Biochemist: How does a helical minibinder grip a surface where exposed hydrophobic side chains lie among charged ones, many of them on loops? That is the problem at this site on xylulose kinase from Bacteroidales.

The target sequence is: MKKSDNKNSNRIADAEQLTKEVQAIHSEMKVFEDAYKKETASLKQKIVQLEEDFLNRWLVDSTGRPVCKGMTIEKNGKRFKVIDRHQQFLFRYLGNARVSVLPEGKKRTLDIFPSELVEFTIVDLV

The starting binder, 80 residues long, is: SLEIELAQLKDEYKKLQAYKKDLKARIADKKEAIKDDPDQAEHNEKNIAHVEGFLAEAKQFLIDVKAEIAEVEAQIAASQ

Backbone model:
Amino acid sequence: MKKSDNKNSNRIADAEQLTKEVQAIHSEMKVFEDAYKKETASLKQKIVQLEEDFLNRWLVDSTGRPVCKGMTIEKNGKRFKVIDRHQQFLFRYLGNARVSVLPEGKKRTLDIFPSELVEFTIVDLV
Amino acid sequence: SLEIELAQLKDEYKKLQAYKKDLKARIADKKEAIKDDPDQAEHNEKNIAHVEGFLAEAKQFLIDVKAEIAEVEAQIAASQ
């Protein structure tokens, strides 16, 4: 029995065992990394939905309908296109929900806050 | 833990600082809008008043959060 052959075989077996163990650890780490990415994306989507539910509740017109991006609203015969909806969702709620609107024929947007928005009415355009 | 609470407070402070900066920028933008569109000056002035109220609130929250950070830091120091 050749000792040099056994010595090389032991070194190869040790290296293969080490490689296998390292590869197993990397595989386990990848499972956690993938799960983290998936769970984080799911949680971000839940946040988006909660924020949308809040905006739909607080930003309503004279009939209680949610005022959304792309709609046209009217007050005193004047029309405004809804460009966006805004709220800063911080640990401490600050209450600055509003719609950003473009008055018909104007180039600059204005903000309409919830207490004022209830005086506007959504216009169904054909 | 106190360390997690501290990290959350510091994150809130940073976000409030960014929010305050945004509110100041919105006020400046509305003041420029008054110059560009005098026909809507009254509405833009109302918007400024709203945002100035939010700015005052944000400044108070920054004071409050800073005090909470100091309190938690003192508790951590006392536990070491």
């Amino acid at each position: 029995m050749k000792k040099s052959d056994n010595k090389n075989s032991n070194r190869i077996a040790d290296a293969e065992q080490l490689t296998k163990e390292v590869q197993a650890i990397h595989s386990e780490m990848k499972v956690f990394e993938d799960a983290y990415k998936k769970e984080t994306a799911s949680l971000k989507q839940k946040i988006v939905q909660l924020e949308e539910d809040f905006l739909n509740r607080w930003l309503v017109d004279s009939t209680g309908r949610p005022v959304c991006k792309g709609m046209t609203i009217e007050k005193n015969g004047k029309r405004f296109k809804v460009i966006d909806r805004h709220q800063q969702f911080l640990f401490r709620y600050l209450g600055n929900a509003r719609v950003s609107v473009l008055p018909e024929g104007k180039k600059r947007t204005l903000d309409i806050f919830p207490s004022e928005l209830v005086e506007f009415t959504i216009v169904d355009l054909v | 833990s106190l360390e997690i609470e501290l990290a959350q407070l510091k994150d809130e402070y940073k976000k409030l600082q960014a929010y305050k900066k945004d509110l100041k920028a919105r006020i400046a933008d509305k003041k420029e809008a008054i110059k560009d569109d005098p026909d809507q000056a009254e509405h833009n002035e109302k918007n400024i008043a709203h945002v100035e109220g939010f700015l005052a609130e944000a400044k108070q929250f920054l004071i409050d959060v800073k005090a909470e950070i100091a309190e938690v830091e003192a508790q951590i120091a006392a536990s070491q």

Structural biologist: It has to cover nonpolar patches while finding partners for the polar groups it shields from water. All the structures and outcomes here are computed predictions, plausible but untested by experiment. Each round makes one or more swaps in the template, the best design so far.

Biochemist: Round one is F61N, on the binder's second helix, where phenylalanine rests against the target's R92 and L94. What happens?

Structural biologist: Predicted binding is about the same, so the template stays. Asparagine still touches R92 but loses L94, suggesting that contact contributes little.

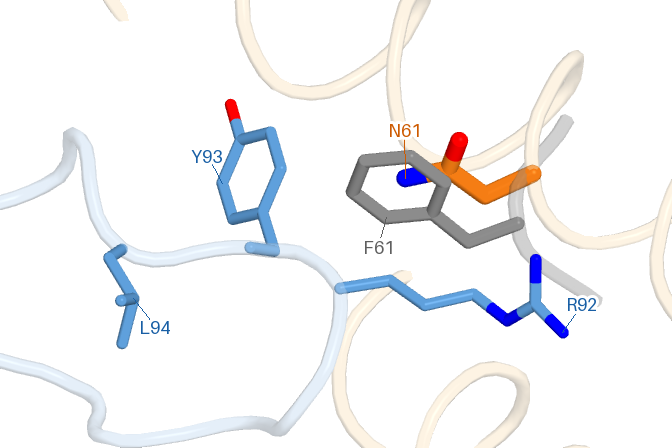
F61N is shown with the old side chain in gray, the new one in orange, and target R92, Y93 and L94 in blue. Here and below, any dashes link polar atoms that lie close in one sampled model; a bond that most other predictions lack is treated as absent in the text.

Biochemist: On the same helix, N47 lies against target D111 and hydrogen-bonds to its backbone. What about N47M?

Structural biologist: That is expected to reduce affinity. No reliable bound arrangement emerges, perhaps because methionine cannot replace the amide's hydrogen bond.

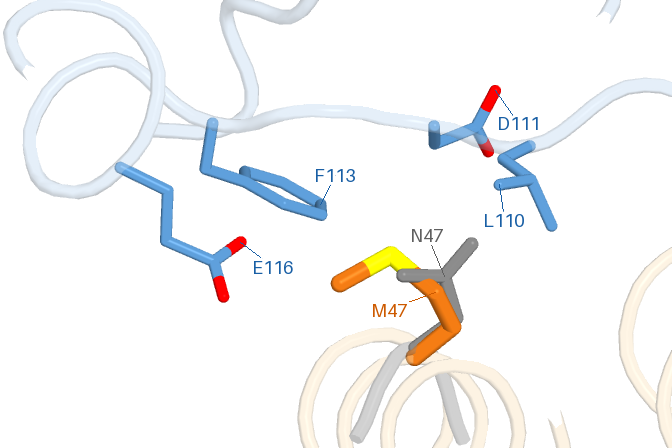
N47M is shown beside target L110, D111, F113 and E116.

Biochemist: And N47Q, with an amide still facing target D111?

Structural biologist: Predicted binding is weaker again, and the binder's placement is uncertain. Glutamine's extra methylene may put the amide out of register.

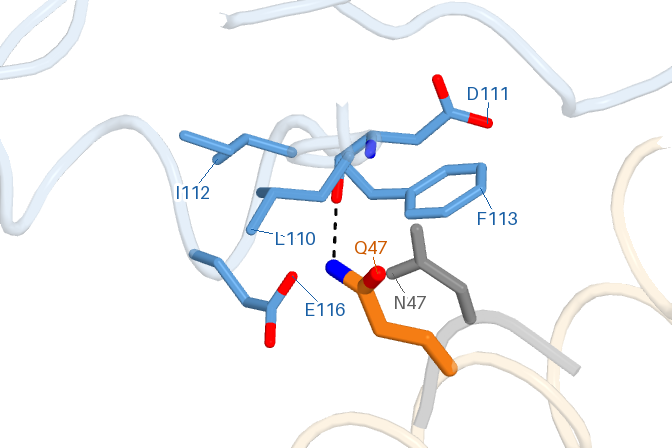
N47Q appears with target L110 through F113 and E116.

Biochemist: L16A/D36R changes the first helix. L16 touches target L90, while D36 forms a salt bridge with target R108.

Structural biologist: The pair is expected to reduce affinity, and there is no trustworthy complex to inspect. Alanine could give up hydrophobic contact and arginine could repel R108, but their effects cannot be separated.

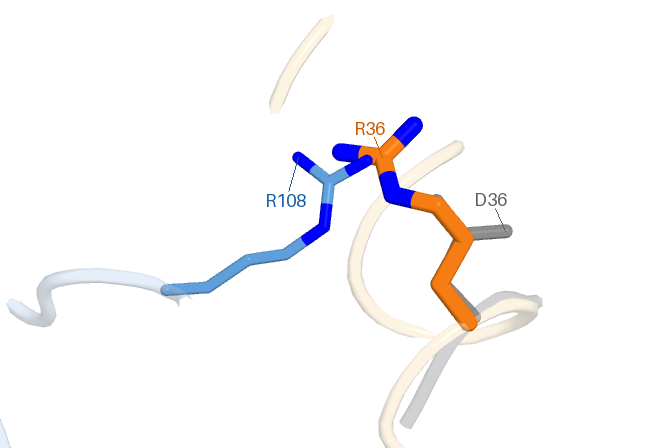
D36R is shown near target R108, with the variant overlaid on the earlier design's pose.

Biochemist: What of E52Q, at a second-helix position with no consistent target contact?

Structural biologist: Predicted binding is essentially unchanged. Glutamine finds no partner either, so this charge probably matters little to the interface.

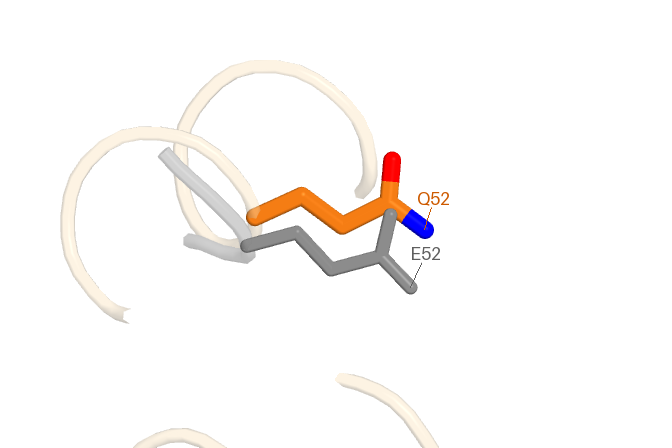
E52Q is shown with no target residue close enough to draw.

Biochemist: E12, on the first helix, touches target F91 and R92, making both a salt bridge and a backbone hydrogen bond with R92. How does E12A fare?

Structural biologist: Little change in affinity is expected. Alanine keeps only F91, and binder V65 also loses contact with R92. Those polar bonds may barely repay the cost of displacing water.

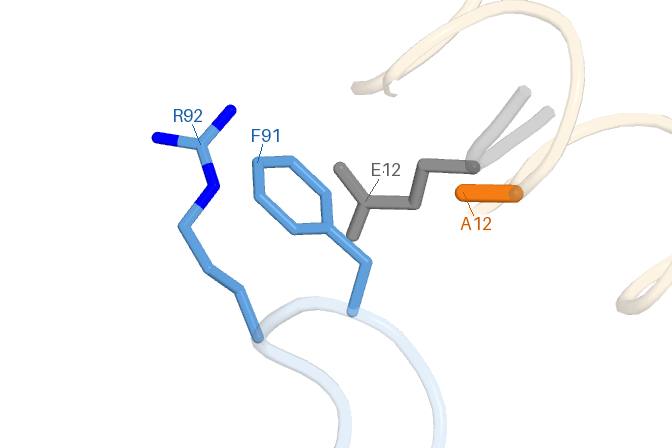
E12A appears beside target F91 and R92.

Biochemist: N47L puts leucine where asparagine bonds to the backbone of target D111.

Structural biologist: Predicted binding is weaker, with no dependable placement. Leucine is close in size but cannot make that bond, so size alone seems insufficient. The starting design remains the template.

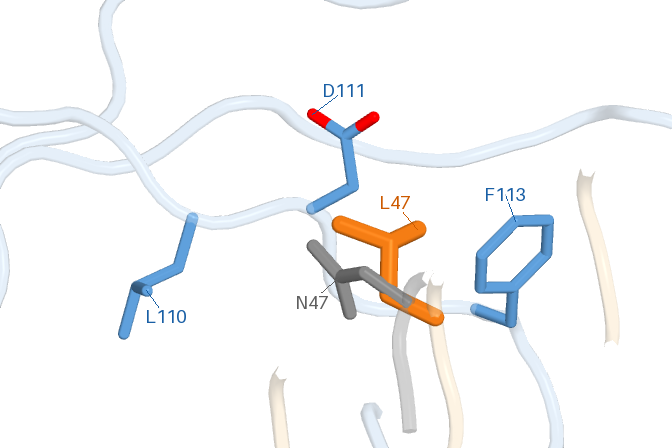
N47L is shown with target L110, D111 and F113.

Biochemist: And K30Y? That first-helix lysine hydrogen-bonds to the backbone of target T109.

Structural biologist: Predicted binding is far stronger, and this becomes the template. Tyrosine lies against target D111 and hydrogen-bonds to it, probably benefiting from a rigid ring with a polar tip. Elsewhere, binder D29 gains a backbone hydrogen bond to target R108, binder K46 a salt bridge with target E116, and binder N47 shifts its packing from target D111 to F113. Binder Y19 and F61 both lose target L94.

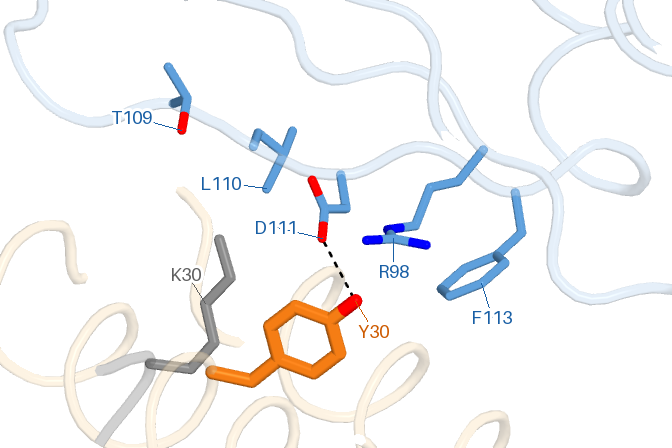
K30Y is shown among target R98, T109, L110, D111 and F113.

Biochemist: D11N/D39N neutralizes two binder acids. D11, on the first helix, has no regular partner, while D39, in the loop, pairs with target K106.

Structural biologist: Together they are expected to reduce affinity. Neither asparagine holds a target contact. Losing the K106 salt bridge is a plausible cause, though neither swap is tested alone.

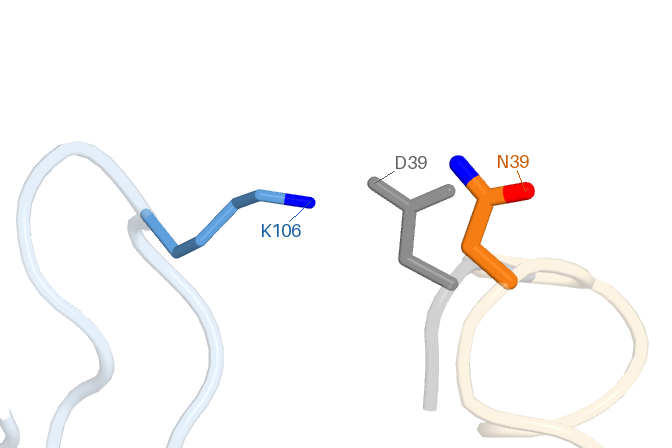
D39N appears near target K106.

Biochemist: What about K46R, where the second helix makes that salt bridge with target E116?

Structural biologist: It is expected to enhance affinity, and joins K30Y in the template. Arginine keeps the bridge and also nestles against E116, possibly because its broad guanidinium group meets the carboxylate more fully.

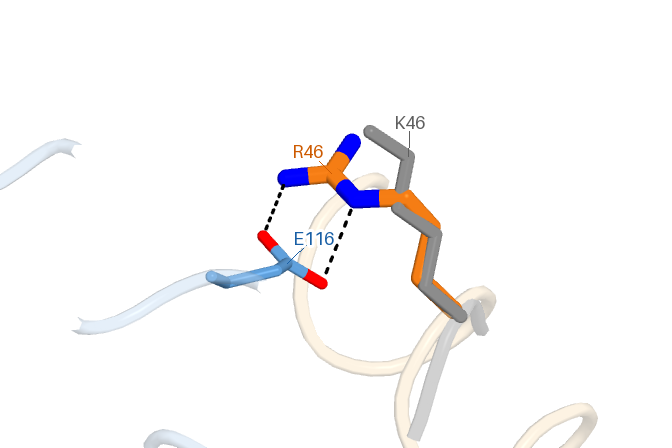
K46R is shown with target E116.

Biochemist: Binder N47 now touches target F113 while bonding to the D111 backbone. What does N47R do?

Structural biologist: Predicted binding is far weaker, and no convincing complex forms in the model. Despite the acids nearby, arginine is probably too long for this spot.

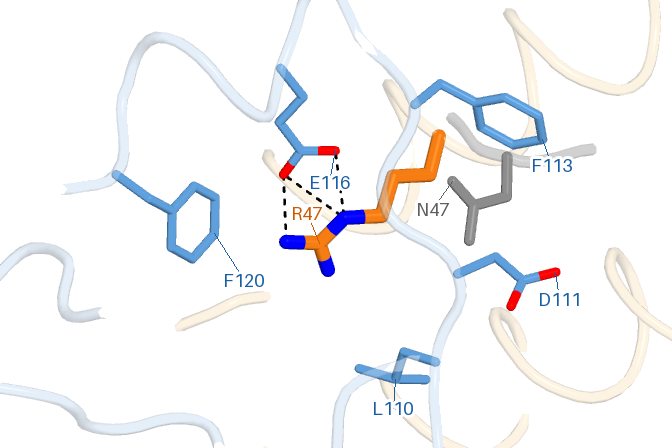
N47R appears among target L110, D111, F113, E116 and F120.

Biochemist: Next is Q40K/N44F. The binder's loop residue Q40 rests on target L110, which N44 only grazes from the second helix.

Structural biologist: Weaker binding is predicted. Phenylalanine reaches target R108 and L110, while lysine touches target P103 but sits near the positive K78. Binder N47 regains packing against D111, but R26, D36 and V51 lose theirs against target R98, R108 and F113, respectively. Repulsion, crowding or both could be responsible.

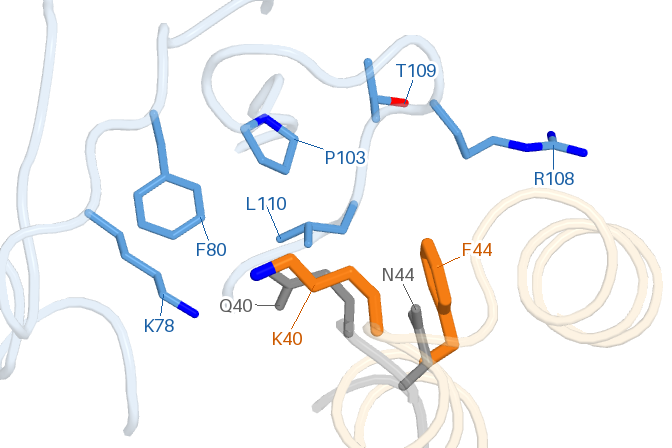
Q40K/N44F is shown with target K78, F80, P103, R108 and L110.

Biochemist: And K15F/D29E, on the first helix? K15 has no lasting contact in this template, and D29 holds target R108 through a salt bridge and a backbone hydrogen bond.

Structural biologist: This pair is expected to reduce affinity. Phenylalanine finds target F91, and glutamate keeps the bridge, but the hydrogen bond goes, as does binder D37's packing against target K106. The aromatic contact may not offset those losses.

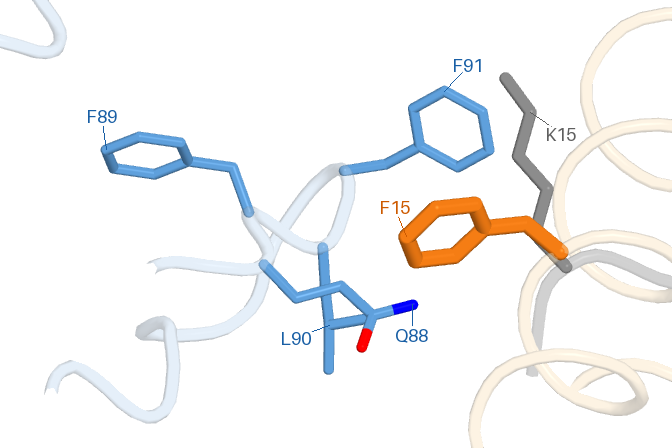
K15F appears beside target Q88, F89, L90 and F91.

Biochemist: N47G removes the side chain that meets target F113 and the D111 backbone.

Structural biologist: Predicted binding is much weaker. Glycine scarcely reaches F113, binder H43 loses its own bond to the D111 backbone, and binder R46 gives up target E116 and lies near the positive K75. Despite some new packing elsewhere, this suggests asparagine helps position its neighbors. Glycine may also loosen the helix.

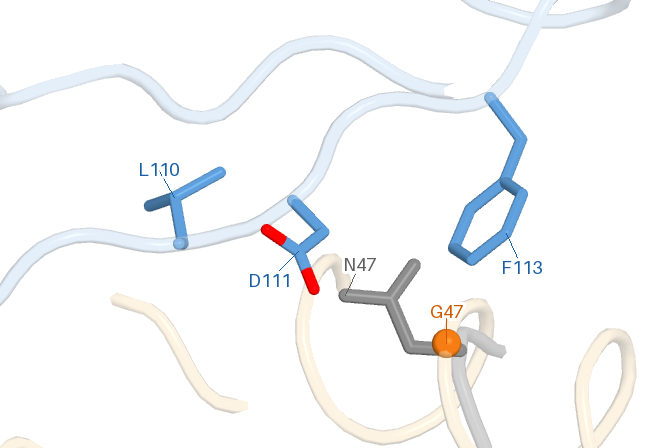
N47G is shown near target L110, D111 and F113.

Biochemist: How about E12D/F61H? Here E12 touches target F91, and F61 touches target R92.

Structural biologist: Expected affinity holds roughly level, so neither swap is kept. Aspartate makes no stable contact, while histidine touches and hydrogen-bonds to target R92 and Y93. The changes may cancel, or both may matter little, as the earlier single swaps at these positions suggest.

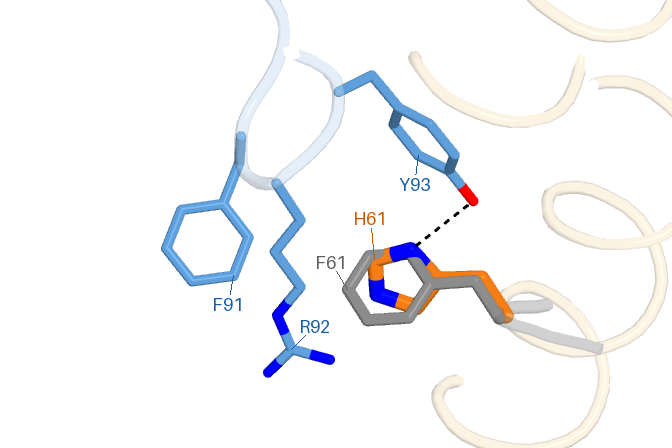
F61H appears with target F91, R92 and Y93.

Biochemist: N47E replaces the amide beside target D111 and F113 with an acid. What follows?

Structural biologist: It is expected to reduce affinity sharply. Yet glutamate is modelled touching both residues and bonding to the D111 backbone, so the contacts alone don't explain it. Extra length and a negative charge beside D111 are possible causes.

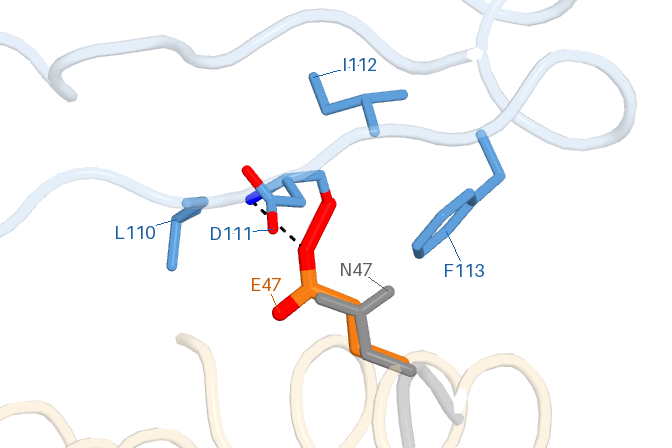
N47E is shown beside target L110, D111, I112 and F113.

Biochemist: What about R26Q/Q40Y? R26, on the first helix, hydrogen-bonds to target N96 and lies against the positive R98. Q40 touches target L110.

Structural biologist: Predicted binding is stronger, and both swaps enter the template. Glutamine keeps the N96 bond without the like-charge encounter, while tyrosine spreads across target F80, P103, K106 and L110. Either reduced repulsion or broader packing could help, and neither swap can be credited alone.

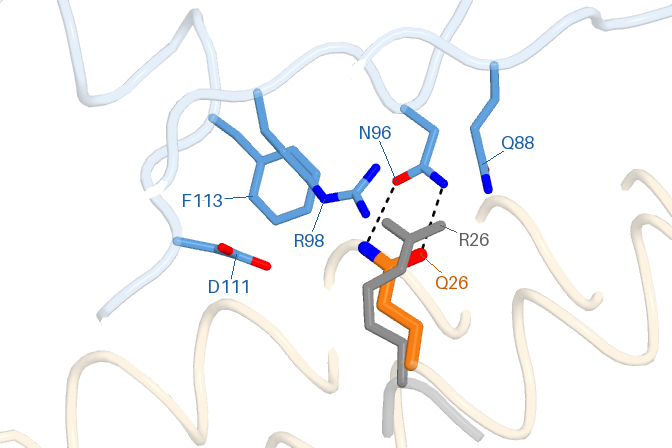
R26Q appears among target Q88, N96, R98, D111 and F113.

Biochemist: And E12G? In this template, the glutamate touches target F91 and forms a salt bridge with R92.

Structural biologist: No appreciable change in binding is predicted, and the template stands. Glycine just brushes F91, while binder Y19 gains contact with target N96. As before, the side chain at 12 seems dispensable.

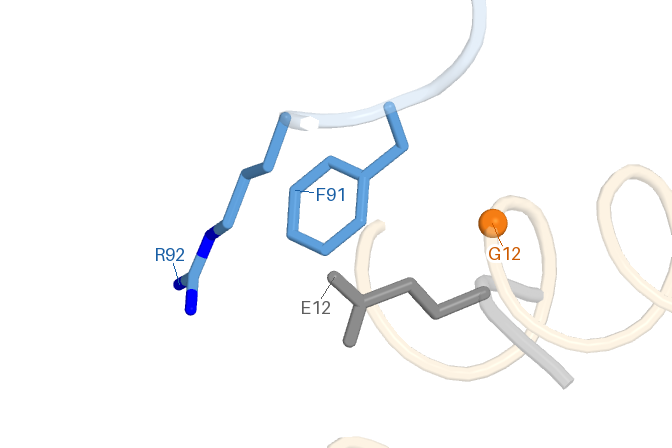
E12G is shown near target F91 and R92.

Biochemist: Which design comes out best overall?

Structural biologist: The one carrying R26Q/K30Y/Q40Y/K46R, whose predicted binding is far stronger than the starting design's, with a well-defined modelled interface.

Its sequence is: SLEIELAQLKDEYKKLQAYKKDLKAQIADYKEAIKDDPDYAEHNERNIAHVEGFLAEAKQFLIDVKAEIAEVEAQIAASQ

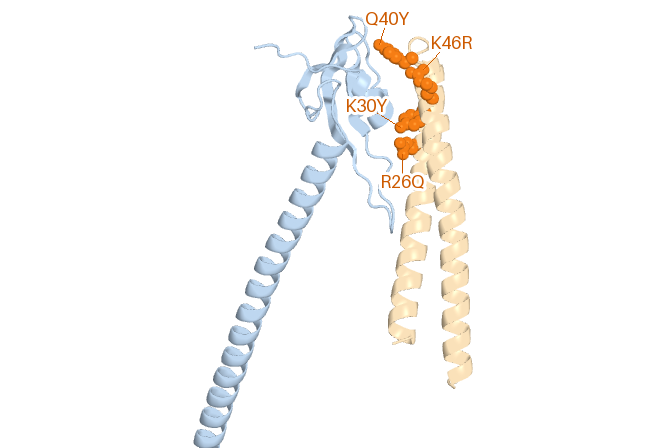
The final complex shows the target in pale blue and the binder in pale orange, with side chains changed from the start as orange spheres.

Biochemist: So what does this target want from a binder?

Structural biologist: The predictions favor a close fit along target L110 to F113. Binder position 47 is best served by asparagine, a short, neutral amide that bonds to the D111 backbone alongside binder H43. Tyrosine at 30 engages D111 too, and binder H50, V51 and F54 cover F113.

Around that center, they favor complementary charges: arginine at 46 for target E116, and acids at 36, 37 and 39 for target R108 and K106, although the evidence for those acids comes only from contacts and paired swaps. Neutral glutamine at 26 and aromatic tyrosine at 40 are favored together. Binder positions 12, 52 and 61 tolerate the swaps tried.

The predictions argue most clearly against longer, charged or nonpolar side chains, or glycine, at 47. More tentatively, they discourage positive charges facing target K78, R98 or R108, and added bulk that costs existing contacts.